# Mutating a nanobody against the RelE toxin

The target is the mRNA-degrading endonuclease RelE of the RelBE toxin-antitoxin system, from Bacillota.

Target sequence: MSYKIVLEKPAVKFLQKQPQAQRERLLRAIQGLPDNGDIKPMSGHSNLFRLRVGSYRVIYTIEGILLIVRVLTIGNRGDVYK

Starting nanobody, numbered sequentially rather than by an antibody scheme: EVQLVESGGGLVQPGGSLRLSCAASGVTSDNAAMGWFRQAPGKGREFVATHIQTRTDSRTNYADSVKGRFTISRDNAGNSVYLQMNSLRAEDTAVYYCLFRTKSFLLTNFYIAYWGQGTQVTVSS

Computed backbone of the complex, before any changes:
């Protein structure tokens, strides 16, 4: 049983701004959610998780009843060329 | 572009009823899911109900907290979704958001979520 990946609008916009190589890297890593990747729960927030992909951070929730990973936003620290 | 407009929120006493509506425009997907989420003050957005229309069938799902009290439905064209809320409780107080989910053409197995502006439901004695 596999999860569907649902991208929120901020995540779609961020991906569209990235160079193709980085976009593909991000999408492959996101495609492994919720089971794979450098994942940690976010302190102080229920049902929020962070996937780290190099210098990128992917913020998401799991809607277990619906078998959905919902990607809320993607960010990058210290990377100026994005 | 997809836009969603919710309506039907308001102030109601405990035990009362409200009917929420959500009209979608700019939609072109045959296999779209529509639904409702809600957000109470200081909390994250939580699932309420979803309606998935396929070519031959439809499926509904409800959060345990609303089963038996809320009913989701969809018009014949599939562009509007409704939430009938009965036996309302103070804990149902929240902003209710309509969700439209459609397949993304960016990659296979990826979907895009669209949200409405939200409609306030307040249950107060």
């Amino acid at each position: 049983m596999s999860y569907k990946i649902v991208l929120e609008k901020p995540a779609v916009k961020f991906l569209q701004k990235q160079p193709q190589a980085q976009r593909e890297r991000l999408l492959r890593a996101i495609q492994g959610l919720p089971d794979n990747g450098d994942i940690k729960p976010m302190s102080g927030h229920s049902n929020l998780f962070r996937l780290r992909v190099g210098s990128y951070r992917v913020i998401y929730t799991i809607e277990g009843i619906l078998l959905i990973v919902r990607v809320l936003t993607i960010g990058n620290r210290g990377d100026v060329y994005k | 572009e997809v836009q969603l407009v919710e309506s039907g929120g308001g102030l109601v006493q405990p035990g009362g009823s409200l009917r929420l509506s959500c009209a979608a425009s700019g939609v072109t997907s045959d296999n779209a899911a529509m639904g409702w989420f809600r957000q109470a003050p200081g909390k994250g957005r939580e699932f309420v109900a979803t309606h998935i229309q396929t070519r031959t069938d439809s499926r509904t799902n409800y959060a345990d907290s609303v089963k038996g009290r809320f009913t989701i439905s969809r018009d014949n064209a599939g562009n509007s979704v409704y939430l009938q809320m009965n036996s309302l409780r103070a804990e149902d107080t929240a902003v209710y958001y309509c969700l439209f989910r459609t397949k993304s053409f960016l990659l296979t197995n990826f979907y895009i979520a669209y949200w409405g502006q939200g409609t306030q439901v307040t249950v107060s004695s």

All structures and outcomes here are computed predictions, plausible but untested by experiment.

## The CDR3 loop

Problem. What happens to predicted binding when the binder carries Leu107 to Phe, in CDR3?

Solution. Binding probably improves greatly. The starting design has no reliable docking arrangement, whereas Phe107 settles against the target's Leu7, Val12, Leu15, Arg23 and Leu27. A broad aromatic ring plausibly fills this largely hydrophobic pocket better than leucine does. This mutant becomes the incumbent, the best design so far.

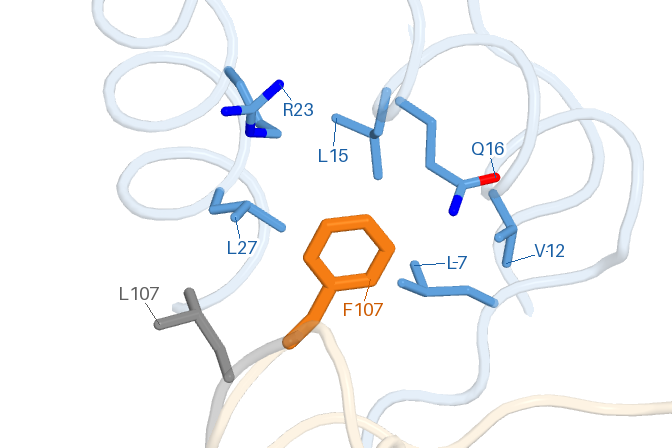
Leu107 to Phe beside target Leu7, Val12, Leu15, Gln16, Arg23 and Leu27, with the old side chain gray, the new one orange and target residues blue. Throughout, dashed lines are the polar contacts of just the one model drawn; only those that persist from model to model count as bonds in the text.

Problem. Classify the CDR3 mutation Ile112 to Val as likely to enhance affinity, reduce it or be neutral.

Solution. Neutral, by prediction. Ile112 rests on the target's Val12, while the shorter valine only grazes Val6, Leu7 and Val12. That packing apparently contributes little, and the incumbent stays.

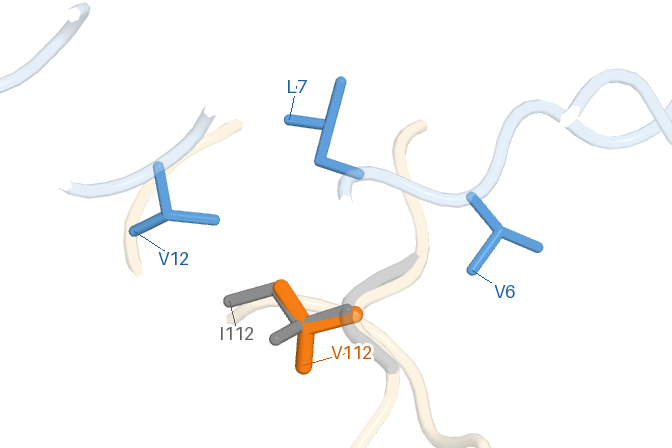
Ile112 to Val, with target Val6, Leu7 and Val12.

Problem. Imagine a mutant that differs from the incumbent only by Ile112 to Leu. How would its modelled affinity compare?

Solution. Expected affinity is roughly unchanged. Leucine also trades the packing on target Val12 for light contact with Val6, Leu7 and Val12. The exact aliphatic shape seems unimportant here, and Ile112 remains.

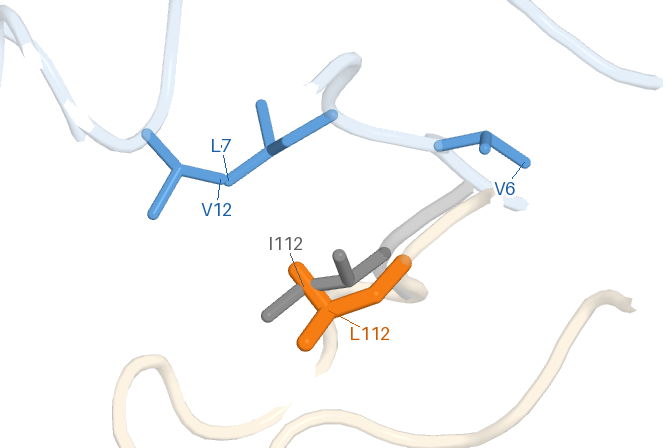
Ile112 to Leu, with target Val6, Leu7 and Val12.

Problem. Could Tyr111 to Arg together with Ile112 to Leu, both in CDR3, give a tighter predicted hold?

Solution. No, the predicted hold is far looser, and the mutant has no dependable placement on the target. In the incumbent, Tyr111 lies on the target's Lys4 and Val6 and forms backbone hydrogen bonds with Ile5 and Leu7, pairing with that strand. Since Leu112 alone is tolerated, arginine is the likely cause: it replaces a flat ring with a flexible, positive side chain near Lys4. Neither mutation is kept.

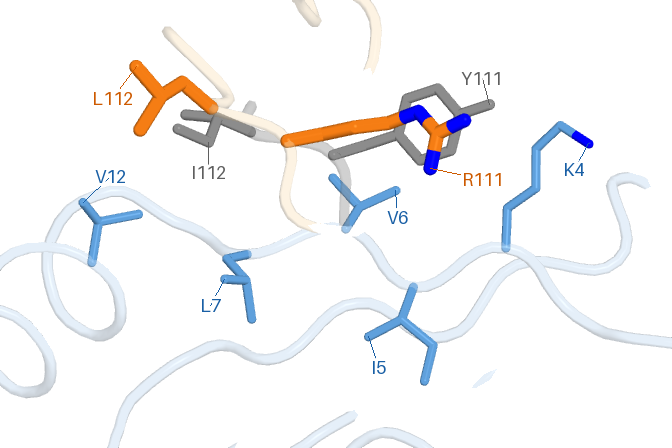
Tyr111 to Arg and Ile112 to Leu, laid onto the incumbent's pose, with target Lys4, Ile5, Val6, Leu7 and Val12.

## CDR2 and the base of CDR3

Problem. Is the Ile52 to Asp mutant, altered in CDR2, predicted to bind worse than the incumbent?

Solution. No, it is predicted to bind better. Neither residue makes a consistent contact with the target in this comparison, so the contacts leave the gain unexplained. Asp52 joins the incumbent.

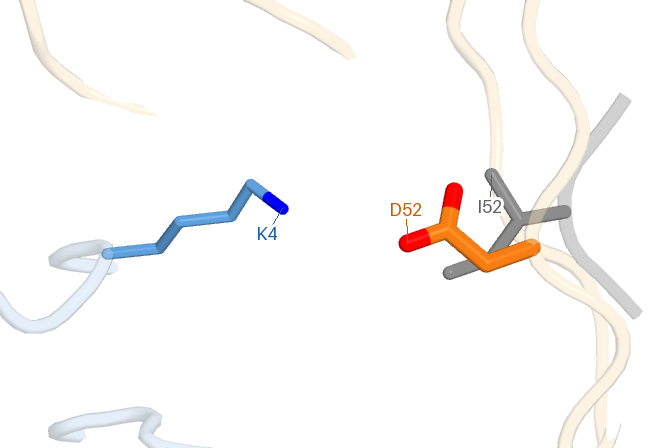
Ile52 to Asp, with target Lys4.

Problem. Does modelled binding get worse or better with Arg101 to Met, in CDR3?

Solution. Better, most likely. Both side chains lie against the target's strand residues Val6 and Ile68, and the binder's Ile112 now also packs against target Leu7. Methionine offers a long, flexible chain without a charge, which probably suits this nonpolar patch. Met101 is carried forward.

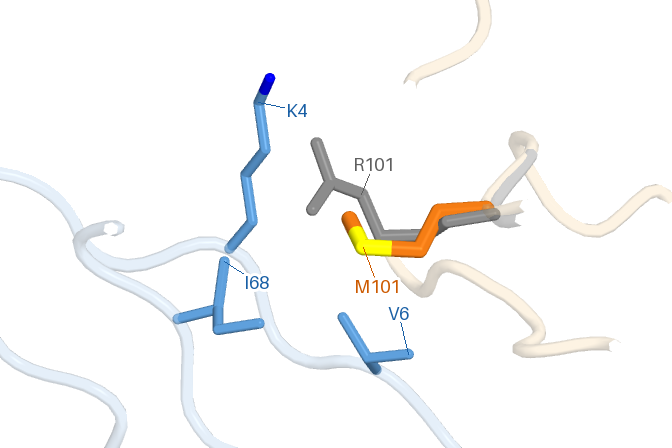
Arg101 to Met, with target Lys4, Val6 and Ile68.

## CDR3 along the target's helices

Problem. What happens to predicted binding when the binder carries Phe107 to Trp?

Solution. Binding probably stays level. Tryptophan keeps the ring's contacts with target Leu7, Val12, Leu15, Arg23 and Leu27 and also reaches Gln16, while the binder's Tyr114 meets target Lys9. The pocket seems to accept a larger ring without rewarding it, so Phe107 stays.

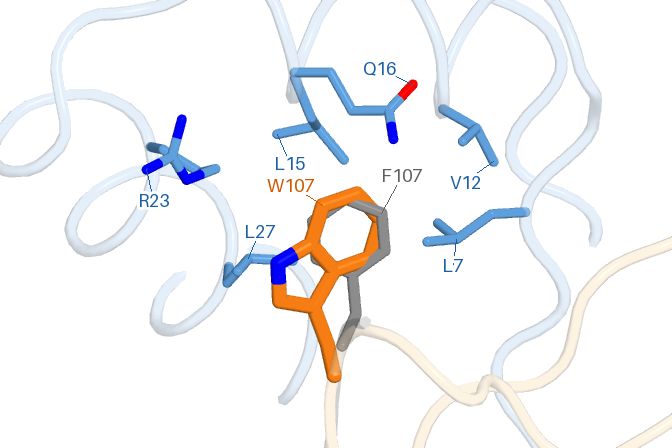
Phe107 to Trp, with target Leu7, Val12, Leu15, Gln16, Arg23 and Leu27.

Problem. Classify the CDR3 mutation Asn109 to Gly as likely to enhance affinity, reduce it or be neutral.

Solution. It is computed to be neutral. Asparagine only brushes the target's Gln31, and so does glycine. Since the whole side chain can go, it probably does little at the interface. The incumbent is unchanged.

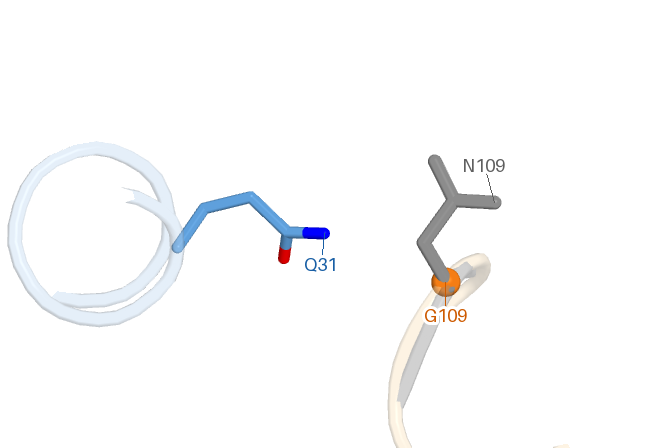
Asn109 to Gly, with target Gln31.

Problem. Imagine the incumbent with only Thr108 to Val, also in CDR3. How would its modelled affinity compare?

Solution. Predicted affinity is comparable. Valine swaps a hydroxyl for a methyl group, and both residues have only glancing contact with target Gln31. Polarity seems to matter little at this fringe position, and Thr108 is retained.

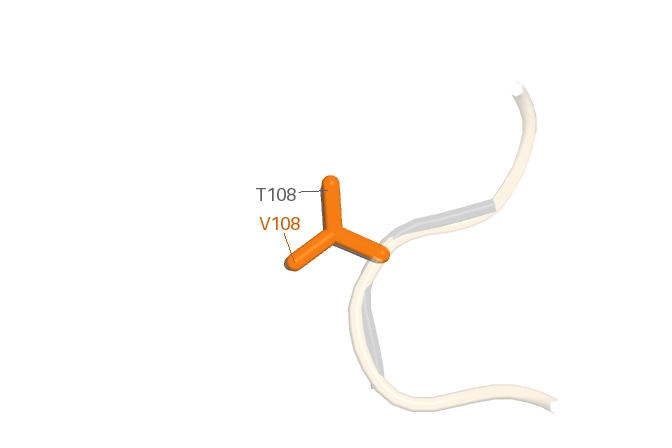
Thr108 to Val, with no target residue close enough to draw.

Problem. Could Phe107 to Leu give the present incumbent a tighter predicted hold?

Solution. No, a looser hold is expected. Leucine keeps target Leu27 but loses Leu7, Val12, Leu15 and Arg23. The binder's Met101 also leaves target Ile68, and its Ile112 leaves Leu7. This suggests that an aromatic ring at 107 both fills the pocket and steadies the rest of CDR3. Phe107 stays.

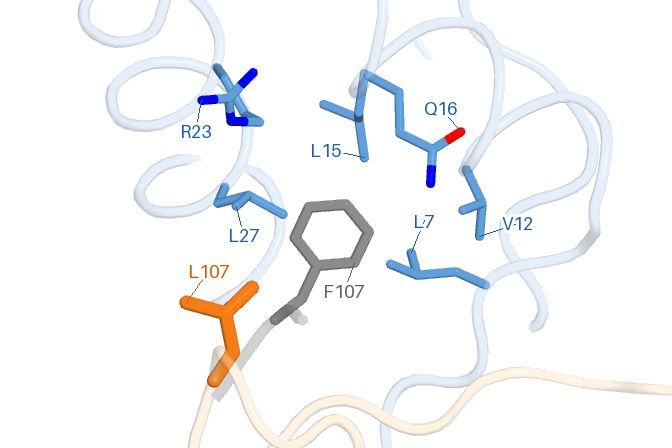
Phe107 to Leu, with target Leu7, Val12, Leu15, Gln16, Arg23 and Leu27.

## Charged positions in CDR2

Problem. Is the Asp57 to Glu mutant predicted to bind worse than the incumbent?

Solution. No, the two are predicted to be comparable. The mutation lengthens the side chain while preserving its charge, and neither residue engages the target persistently. Asp57 remains.

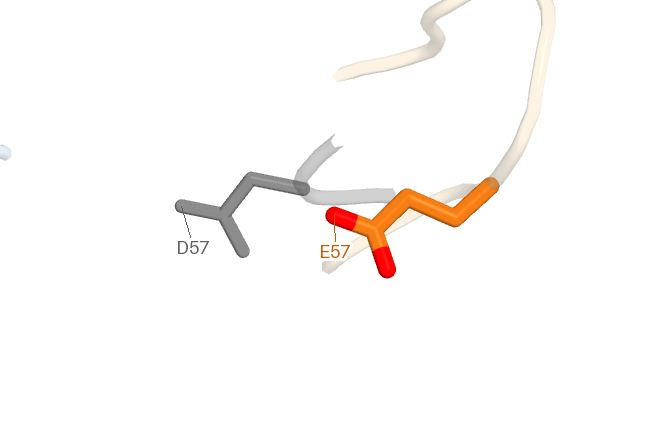
Asp57 to Glu, with the old binder laid onto the new pose and no target residue close enough to draw.

Problem. Does modelled binding get worse or better with Asp52 to Arg?

Solution. Most likely neither. In the current incumbent, Asp52 forms a salt bridge with the target's Lys4. Arginine makes no lasting contact, and the binder's Ile112 loses its packing on target Leu7. The bridge therefore seems dispensable, and the earlier gain may owe more to removing isoleucine than to adding negative charge. Asp52 is kept.

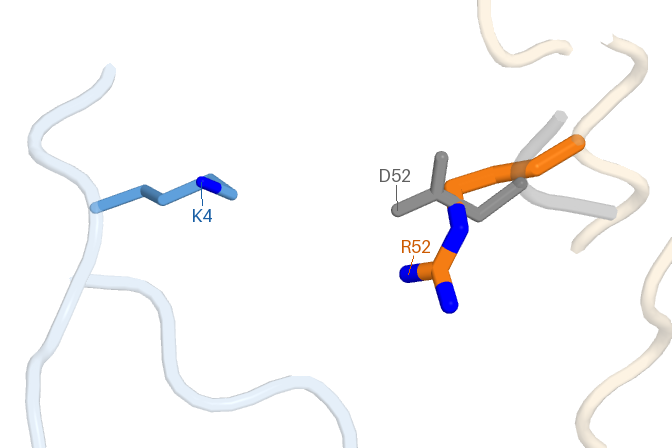
Asp52 to Arg, with target Lys4.

## The CDR loops around the target's strands

Problem. What happens to predicted binding when the binder carries both Ala33 to Leu, in CDR1, and Tyr111 to Phe, in CDR3?

Solution. Binding probably improves. Ala33 has no regular partner, while Leu33 just reaches the target's Ile68. Phe111 preserves tyrosine's packing on target Lys4 and Val6 and its backbone hydrogen bonds with Ile5 and Leu7, so the hydroxyl appears unnecessary. The binder's Arg55 now lies against Lys4, while the Asp52 salt bridge and Ile112's packing on Leu7 disappear. Neither mutation is tested alone, so the credit cannot be divided. Both enter the incumbent.

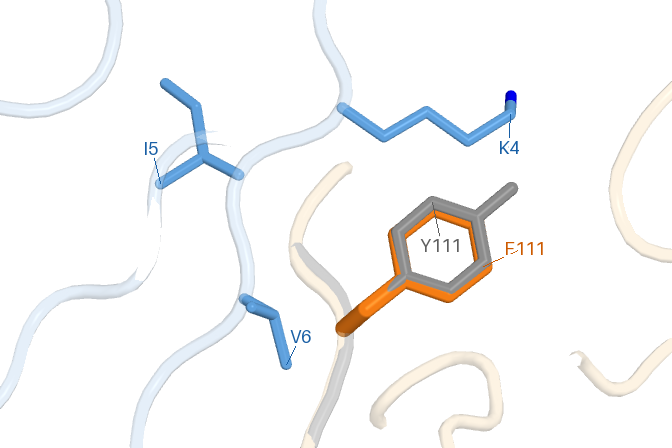
Tyr111 to Phe, with target Lys4, Ile5 and Val6.

Problem. Classify Leu33 to Trp as likely to enhance affinity, reduce it or be neutral.

Solution. It is predicted to reduce affinity sharply. Where leucine skims target Ile68, tryptophan presses on Leu66 and Ile68, and the binder's Ile112 gains packing on Leu7 and Val12. However, the binder's framework residue Phe47 loses target Ile65, and its Arg55 leaves Lys4. The bulky ring may wedge the partners out of alignment at a cost that outweighs the new contacts. Leu33 stays.

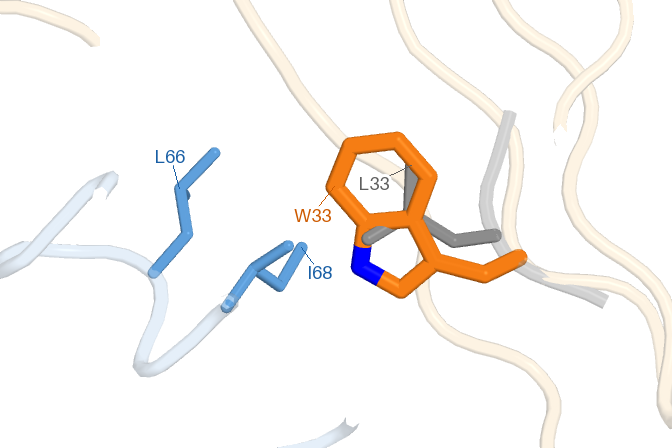
Leu33 to Trp, with target Leu66 and Ile68.

Problem. Imagine the incumbent with Arg59 to His, in CDR2, and Phe110 to Asn, in CDR3. How would its modelled affinity compare?

Solution. Expected affinity is much lower. His59 loses arginine's faint contact with target Leu67. Phe110 spans the target's Ile5, Leu7, Leu27, Ile30 and Gln31, whereas Asn110 packs only on Ile5 and Leu7 and hydrogen-bonds to Gln31. The binder's Ile112 picks up Val12. Placing a small polar group on this greasy surface is a plausible cause, but the mutations are not separated. Both are dropped.

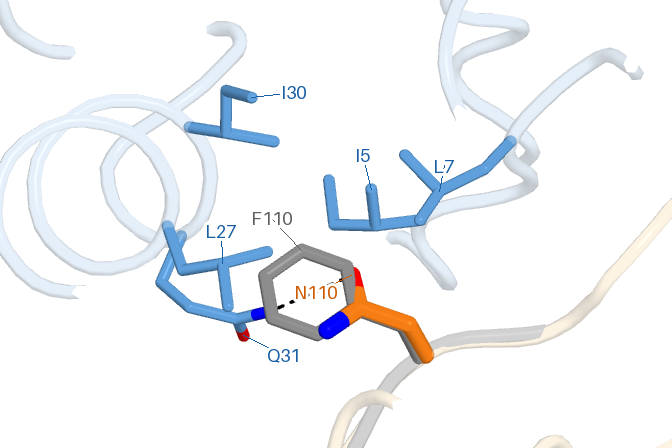
Phe110 to Asn, with target Ile5, Leu7, Leu27, Ile30 and Gln31.

Problem. Could Thr54 to Asp, in CDR2, give a tighter predicted hold?

Solution. No, the modelled hold is looser. Thr54 sits against the target's Lys4, but aspartate finds no stable partner. The binder's Asp52 regains its salt bridge with Lys4, while its Arg55 leaves Lys4 and its Ala113 loses packing on target Glu8. The lost packing apparently matters more than the more favorable charges. Thr54 remains.

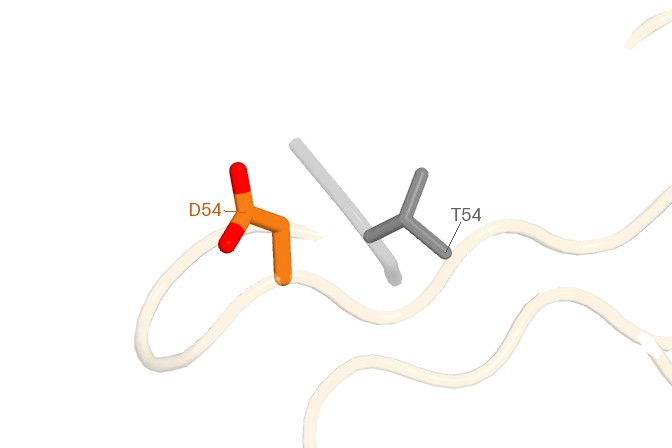
Thr54 to Asp, with the old binder laid onto the new pose and no target residue close enough to draw.

## The whole interface

The best design carries Ala33 to Leu, Ile52 to Asp, Arg101 to Met, Leu107 to Phe and Tyr111 to Phe. It is predicted to bind far better than the start, with a confidently modelled interface.

Final sequence: EVQLVESGGGLVQPGGSLRLSCAASGVTSDNALMGWFRQAPGKGREFVATHDQTRTDSRTNYADSVKGRFTISRDNAGNSVYLQMNSLRAEDTAVYYCLFMTKSFLFTNFFIAYWGQGTQVTVSS

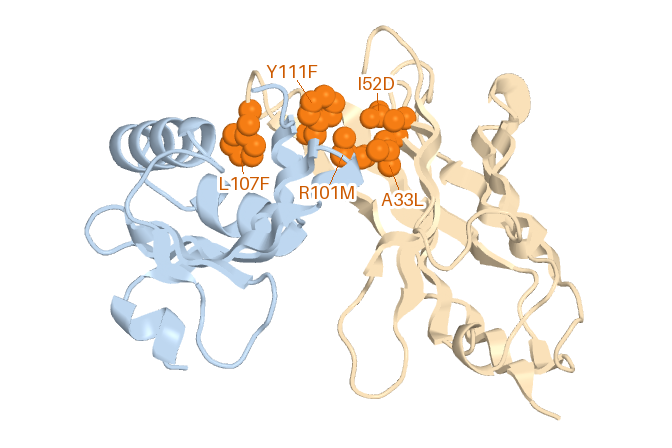
The final complex, with the target pale blue, the binder pale orange and side chains that differ from the start as orange spheres.

The predictions favor a binder that covers RelE's hydrophobic surface with CDR3. Position 107 wants an aromatic ring, Phe or Trp, between target Leu7 and the helical Val12, Leu15, Arg23 and Leu27. Phe110 covers the adjoining patch, from Ile5 to Ile30 and Gln31. Position 111 suits Phe or Tyr over Lys4 and Val6, its backbone pairing with the target's strand, and Ala113 extends that pairing. Uncharged methionine is preferred to arginine at 101, against Val6 and Ile68.

Around this core, the binder's Thr54 and Arg55 pack on target Lys4, and Arg55 hydrogen-bonds to the backbone of Leu66. The binder's Phe37, Phe47, Thr50 and Asn61 gather around target Leu66, while its Trp115 meets Glu8 and Arg70. Binder positions 57, 108, 109 and 112 tolerate the substitutions tried, and 52 accepts either charge.

The predictions argue against leucine at 107, tryptophan at 33, aspartate at 54 and, less directly, arginine at 111 and asparagine at 110. They favor keeping the aromatic packing and strand pairing intact over chasing a salt bridge to Lys4 or adding bulk for extra contact.